The target is a bacterial SIS domain-containing protein.

Target sequence: MADELTDKIVDLAKIITDVYRSGGKVLLMGNGGNGADAEHIAGELVGRVKNNVRPGLPAIAVTTNTSVLTAVGNDFGFEFLFHRQIDAFGKKGDVAIGFSSSGNSKNIIKAFELAKQKGIKTVSLTGGDGGVLAKTADININIPTYTHPRIQEAHLTVGHMVCEFVEEELYGKR

Starting binder sequence: SGKIDQAGLKRLMKNKDPEIRAFAKKLYKDENAFTMREIISYYANTEDKDFHDFLSQLIYVVGKRRLKEVQ

Modelled complex:
Amino acid sequence: MADELTDKIVDLAKIITDVYRSGGKVLLMGNGGNGADAEHIAGELVGRVKNNVRPGLPAIAVTTNTSVLTAVGNDFGFEFLFHRQIDAFGKKGDVAIGFSSSGNSKNIIKAFELAKQKGIKTVSLTGGDGGVLAKTADININIPTYTHPRIQEAHLTVGHMVCEFVEEELYGKR
Amino acid sequence: SGKIDQAGLKRLMKNKDPEIRAFAKKLYKDENAFTMREIISYYANTEDKDFHDFLSQLIYVVGKRRLKEVQ
């Protein structure tokens, strides 16, 4: 059953686990329906997947503060919506996760450029041919279709199984 | 769960679409018959609701099995 795509899912799960073991956090971003994906996965980590007695795991969806989004959009431009929040919140040893059905979302590309300069690992979840983000992120998980609802559904499915792995790895019984 | 939905699989073996029946029979004979990329391709392209729902679960099963191998 091993293949390139399942190996990348394993890599993502291990990266998040290692980030948490090292005291880092997860920063998640996306536009439109991809923004809902980011918020959903943050909720799984901060809240829970199956284990309701574990501590909250630090995860921030940088899609939710409407004052930040409108101020940054108005004052700096839409491409800086997530970049500015990587600047403010991102630290070396964190991971930035971008959901982009096209792989070409300019505000995620811009944010990932800064994340790399700050020593923040970058993960892209993409569709179609993966776009720029498939080529430039440290890890890319690409869903090879152009049907946006199917891409977004697959991204969430991957996100859920990764969050289950992370929860079990950090807090599962020994 | 790390188990393929056997009731769903048996239902797909009786599906009206011969390609879906062939998929189900191949998977029944060998649970490792399809890569994740192949499963997602079927998932992205099917209009059959039962097959779509089964494939969504199958993506999860296959991914979780691989993840458990490294835990």
């Amino acid at each position: 059953m091993a293949d390139e795509l399942t190996d990348k899912i394993v890599d993502l799960a291990k990266i998040i686990t290692d980030v948490y073991r090292s005291g880092g956090k997860v920063l998640l971003m996306g536009n439109g329906g991809n923004g809902a994906d980011a918020e959903h996965i943050a909720g799984e980590l901060v809240g829970r997947v199956k284990n309701n007695v574990r501590p909250g795991l630090p995860a921030i969806a940088v899609t939710t503060n409407t004052s930040v989004l409108t101020a940054v959009g108005n004052d700096f431009g839409f491409e800086f919506l997530f970049h500015r929040q990587i600047d403010a919140f991102g630290k070396k040893g964190d991971v930035a996760i971008g959901f982009s059905s096209s792989g070409n979302s300019k505000n995620i590309i811009k944010a990932f450029e800064l994340a790399k300069q700050k020593g923040i690992k970058t993960v892209s979840l993409t569709g179609g041919d993966g776009g720029v983000l498939a080529k430039t992120a440290d890890i890319n998980i690409n869903i090879p279709t152009y049907t946006h609802p199917r891409i977004q559904e697959a991204h969430l499915t991957v996100g859920h199984m990764v969050c289950e792995f992370v929860e079990e790895e950090l807090y599962g019984k020994r | 769960s790390g188990k393929i939905d056997q009731a769903g699989l048996k239902r797909l073996m009786k599906n009206k679409d011969p390609e879906i029946r062939a998929f189900a029979k191949k998977l029944y004979k060998d649970e490792n018959a399809f890569t994740m990329r192949e499963i997602i391709s079927y998932y992205a392209n099917t209009e059959d609701k039962d097959f779509h729902d089964f494939l969504s679960q199958l993506i999860y099963v296959v991914g979780k099995r691989r993840l458990k191998e490294v835990q």

All structures and binding effects described here are computed, and none has been measured.

## Mutant 1

Under E31F+I40L+A44V+Q71V, the binder's predicted affinity drops sharply. In the starting design, loop residue E31 makes no lasting contact, I40 and A44 in helix 3 rest on target I143 and T145, and terminal Q71 hydrogen-bonds to target E169 and the F165 backbone. Valine's side chain cannot form such bonds, but the mutant has no reliable placement on the target, so the cause stays open.

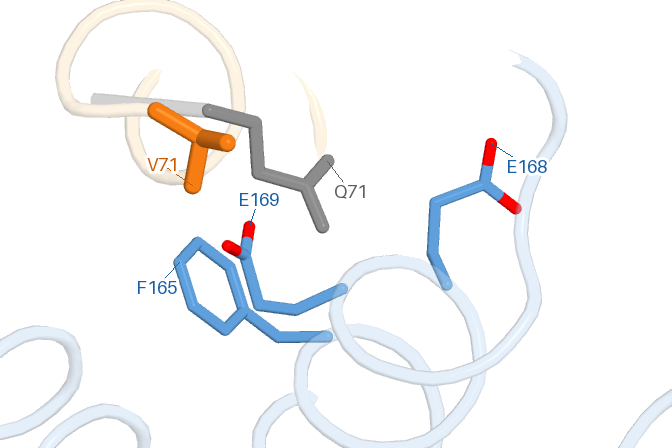
Q71V beside target F165, E168 and E169, with the old side chain gray, the new one orange and target residues blue. Throughout, dashed lines are the polar contacts of just the one model drawn; the text goes by what most predictions agree on, which may be fewer bonds.

## Mutant 2

The R37D+Y43F+L67T variant is predicted to bind worse than the running best, still the starting design. In helix 3, D37 brings a negative charge near target D3 and E4, while F43 lacks the hydroxyl that bonded to target E153. In helix 4, the smaller T67 keeps target I9, V10 and F165 but loses M161. Charge repulsion and thinner packing may both contribute.

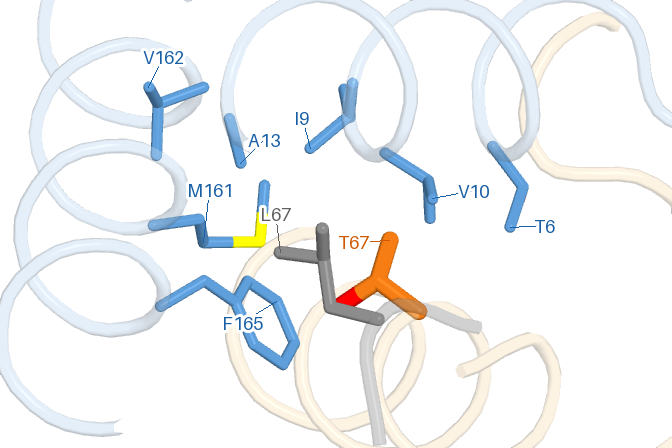
L67T among target I9, V10, M161 and F165.

## Mutant 3

If N32R+A44Q+S56L is made, the binder is expected to bind much worse. Before replacement, loop residue N32 lies against target M1, A44 meets target T145, and S56 in helix 4 grazes target T157. Each new side chain is larger, so crowding is conceivable, but the modelled complex is too uncertain to show it.

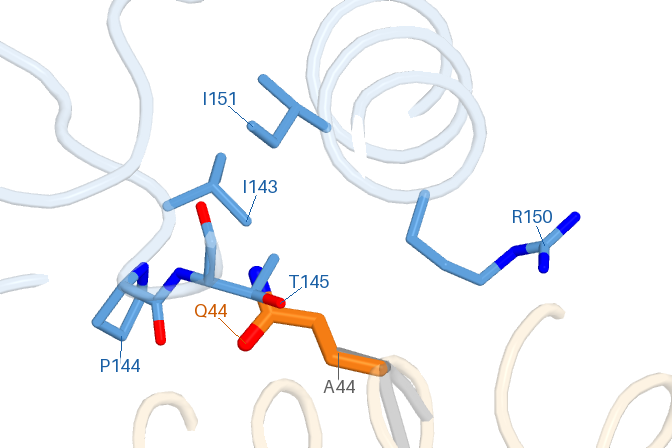
A44Q near target T145 and R150, with the mutant overlaid on the earlier design's pose.

## Mutant 4

Taken together, G63L+L67Y appears in the predictions to favor binding. G63 in helix 4 only brushed target M161, whereas L63 nestles against target T6, I9, M161 and F165. One turn along, Y67 gives up target I9 and M161, keeps V10 and F165, reaches A13 and hydrogen-bonds to E169.

The pair seems to share the work: leucine fills a largely hydrophobic space that glycine left empty, and tyrosine offers a hydroxyl at its polar edge. The gain comes despite lost hydrogen bonds from binder Y43 to target E153 and from binder H52 to target R150. This mutant becomes the running best.

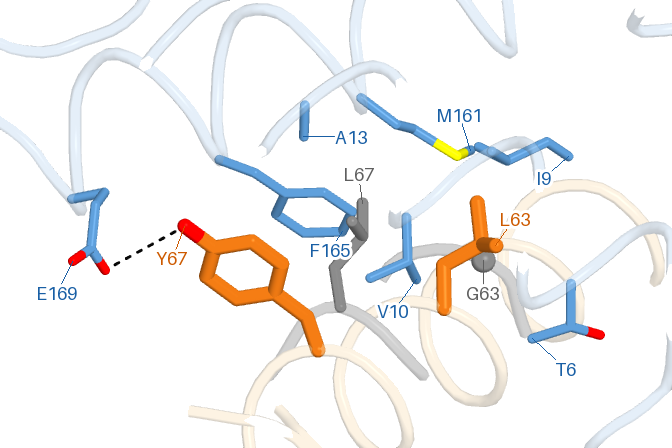
G63L and L67Y against target I9, V10, M161, F165 and E169.

## Mutant 5

Once E31A+F34L+L63F+R66E is made, the binder is predicted to grip far more loosely than the running best. Loop residues E31 and F34 only skimmed target M1, so suspicion falls on helix 4. Phenylalanine may overfill the space L63 occupied, and R66E replaces a salt bridge to target D7 with a potential repulsion. No dependable complex emerges to test either idea.

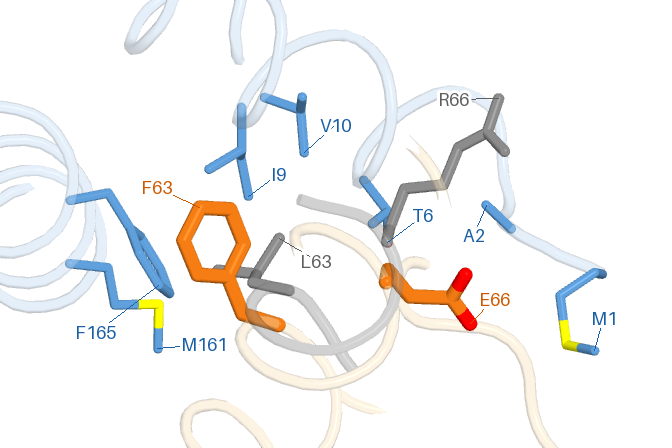
L63F and R66E near target T6, I9, V10 and F165.

## Mutant 6

Under N45T+L58Q+V62F+R66K, computed affinity falls steeply, and the binder's position becomes uncertain. N45 in helix 3 had hydrogen-bonded to target T145, while L58 and V62 in helix 4 lay against target M1. Lysine preserves the charge of R66, but may not reproduce its reach to target D7 or its packing on T6 and V10.

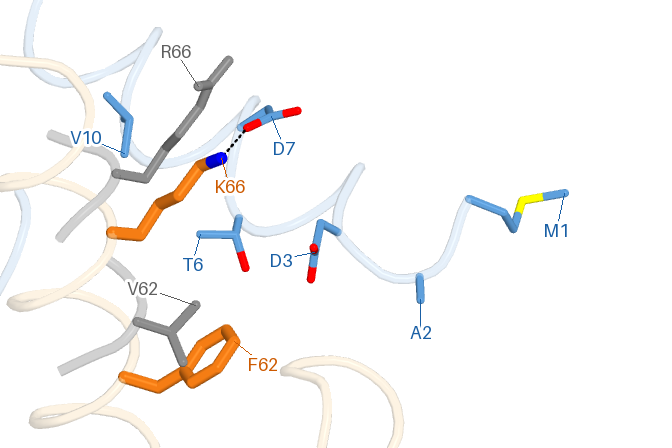
R66K and V62F near target M1, T6, D7 and V10.

## Mutant 7

The E31M+T35H variant is predicted to bind about as well as the running best, which stays in place. Position 31 loses its faint contact with target M1, and H35 only grazes target D3, where T35 had packed. These loop side chains seem to contribute little.

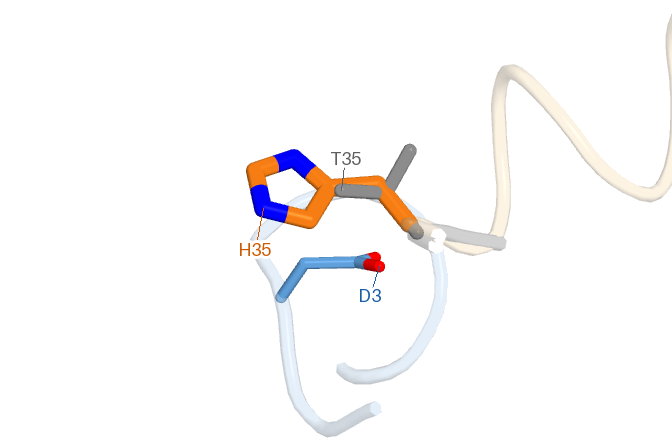
T35H beside target D3.

## Mutant 8

If N32D+Y60F+K64M is made, predicted binding is far weaker. N32 had hydrogen-bonded to the backbone of target M1. In helix 4, Y60 lay on target M161 and F165 and bonded to E164, while K64 formed a salt bridge with target E168. The replacements remove Y60's hydroxyl and K64's charge, but without a trustworthy model of the complex, their effects cannot be separated.

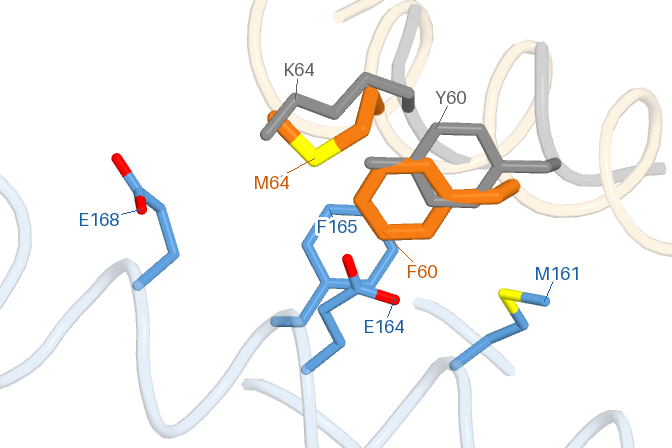
Y60F and K64M near target M161, E164, F165 and E168.

## Mutant 9

As a pair, I40A+A44M is computed to disfavor binding strongly, leaving no convincing placement on the target. Alanine may be too short to cover target I143 as I40 did, and methionine may be too long for the spot beside target T145. Moving bulk one turn along helix 3 evidently does not preserve the fit.

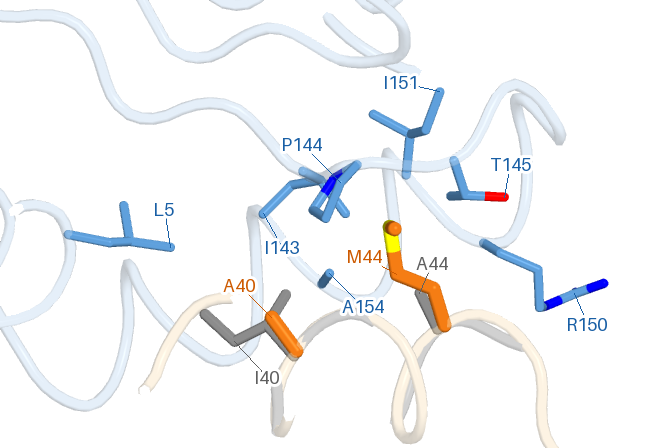
I40A and A44M near target I143 and T145, with the mutant overlaid on the earlier design's pose.

## Mutant 10

Once R37K+A44V+K64L is made, the binder is expected to grip more tightly than the running best. V44 keeps alanine's contact with target T145 and adds R150, suggesting room for a compact branched side chain. K37 stays on target P144 but loses a backbone hydrogen bond to D3. L64 remains against target F165, a suitable nonpolar partner, and gives up the salt bridge to E168.

All three replacements are carried forward. A44V also appeared in mutant 1, a reminder that a poor combination does not condemn each of its members.

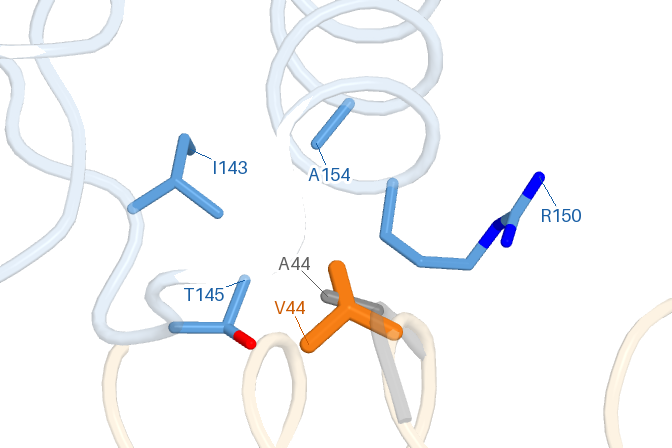
A44V among target I143, T145, R150 and A154.

## Mutant 11

Under I40F+S56M+Y60W+R66Y, modelled affinity declines greatly. Bulkier side chains now occupy positions that faced target I143, T157 and M161. Tryptophan also lacks the hydroxyl that bonded to target E164, and tyrosine cannot keep R66's salt bridge to target D7. Crowding and lost polar pairing are both plausible, though the new arrangement is too doubtful to inspect.

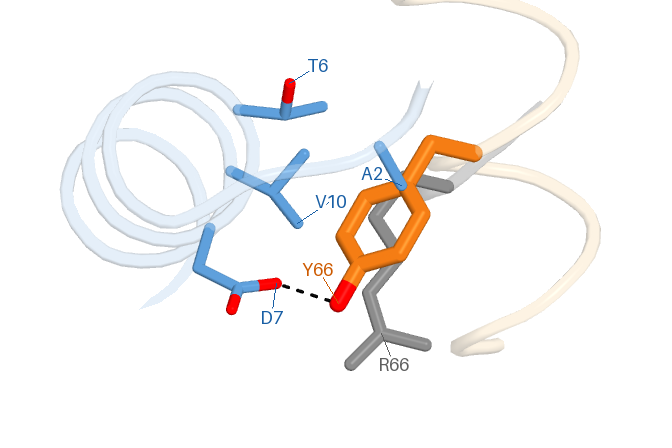
R66Y near target A2, T6, D7 and V10.

## Mutant 12

The I40T+S41R+Y60N variant is predicted to be a much worse binder than the running best. T40 loses target I143 and only brushes L5 and P144. N60 retains target M161 but loses both F165 and the hydrogen bond to E164. R41, in helix 3, gains packing on target P144, which apparently cannot offset shrinking the other two side chains and making them more polar.

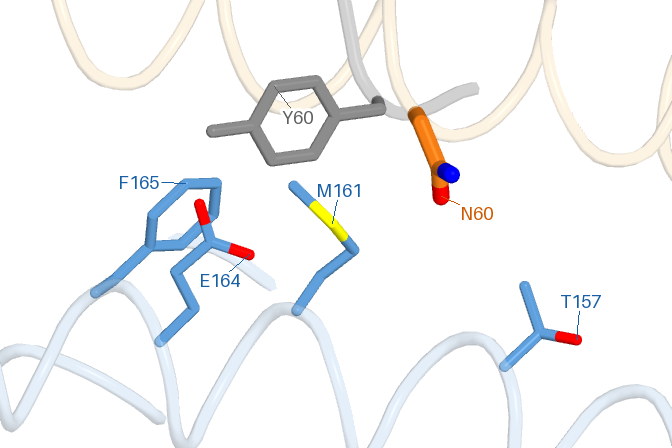
Y60N beside target T157, M161, E164 and F165.

## Mutant 13

If V62W+R66G is made, the binder is expected to bind far worse, with no well-defined place on the target. Tryptophan puts a large ring where V62 met target M1. Glycine removes the side chain that lay along target A2, T6 and V10 and paired with D7, and it may also destabilize helix 4.

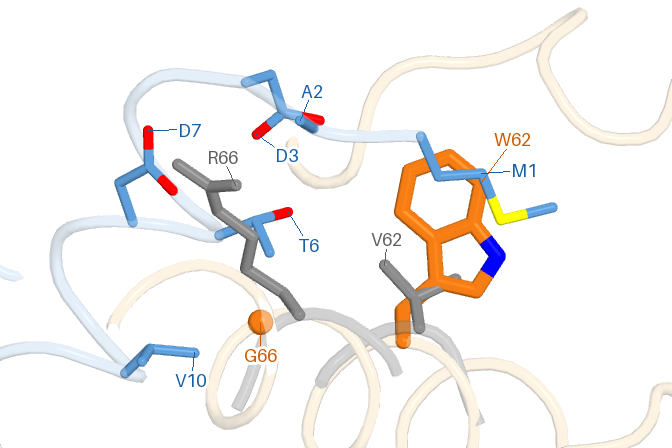
V62W and R66G near target M1, T6, D7 and V10, with the mutant overlaid on the earlier design's pose.

## Mutant 14

In combination, E31Y+F34Y+R66G is predicted to disfavor binding heavily, again without a credible complex. The loop residues replaced had only marginal contact with target M1. R66G recurs with different companions and the same result, which points toward the lost arginine and its bridge to target D7, although no mutant tests it alone.

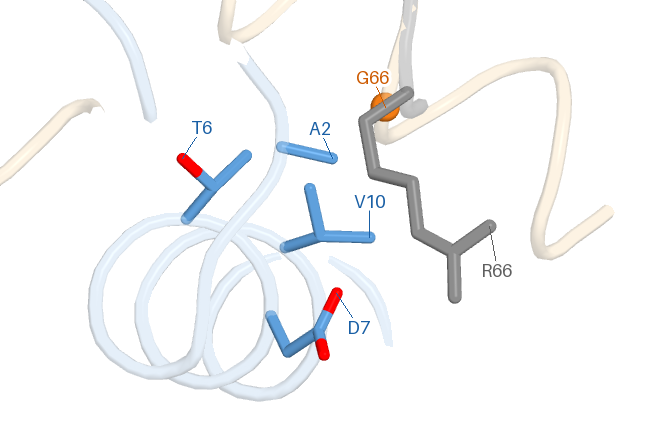
R66G near target A2, T6, D7 and V10.

## Mutant 15

Once K14N+I40M+E47D+S56E is made, the binder is predicted to hold the target more tightly than the running best. Flexible M40 keeps target I143 and extends to P144. E56 lies against target T157, which serine only grazed, and binder Y43 regains contact with target A154. Binder positions 14, in helix 1, and 47, in a loop, make no lasting contact before or after. Fuller packing at 40 and 56 is the likeliest explanation, and all four replacements are kept.

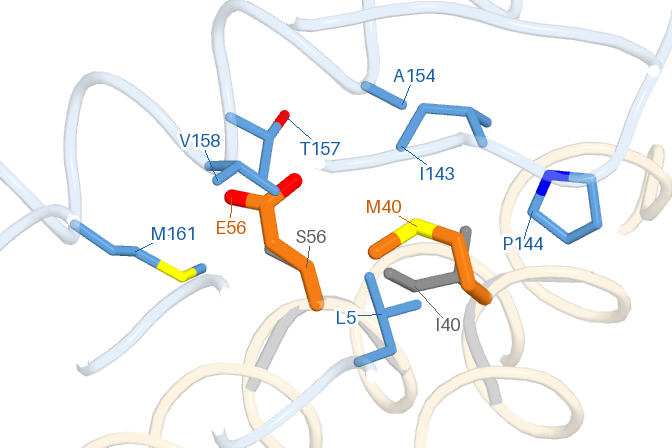
I40M and S56E near target I143, P144, A154 and T157.

## What the target wants

The overall best is mutant 15, which carries K14N+R37K+I40M+A44V+E47D+S56E+G63L+K64L+L67Y. It is predicted to bind far better than the starting design, with a confidently modelled interface.

Final binder sequence: SGKIDQAGLKRLMNNKDPEIRAFAKKLYKDENAFTMKEIMSYYVNTDDKDFHDFLEQLIYVVLLRRYKEVQ

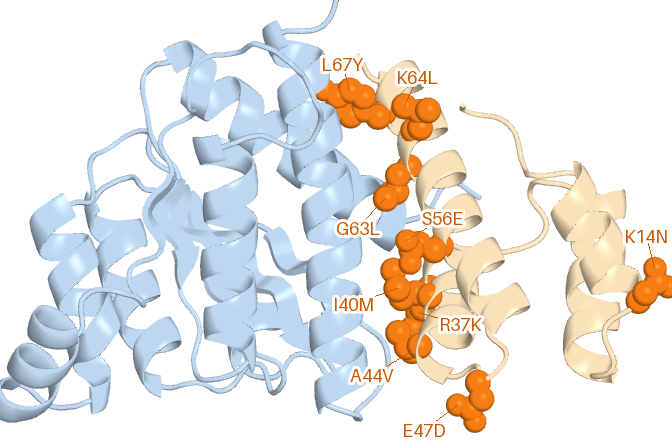
The final complex, with the target pale blue, the binder pale orange and side chains that differ from the start as orange spheres.

The predictions favor close nonpolar packing bordered by specific polar pairs. On binder helix 4, leucine at 63 fills the space among target T6, I9, M161 and F165, with I59 and L64 extending the cover. Tyrosines at 60 and 67 combine ring packing with hydrogen bonds to target E164 and E169. Arginine at 66 pairs with target D7, and glutamate at 56 rests on target T157.

On binder helix 3, the predictions favor methionine at 40 over target I143 and P144, and compact valine at 44 against target T145. M36 packs against target L5 and T6 and makes a backbone hydrogen bond to D3, K37 meets target P144, and Y43 contacts target A154 and T157.

They argue against an acidic residue at 37 near target D3 and E4, small side chains at 40, long ones at 44, and aromatic bulk at 40, 62 or 63. Every mutant that replaces Y60 or R66 is predicted to bind far worse. Because replacements always came in groups, these preferences remain inferences about individual positions.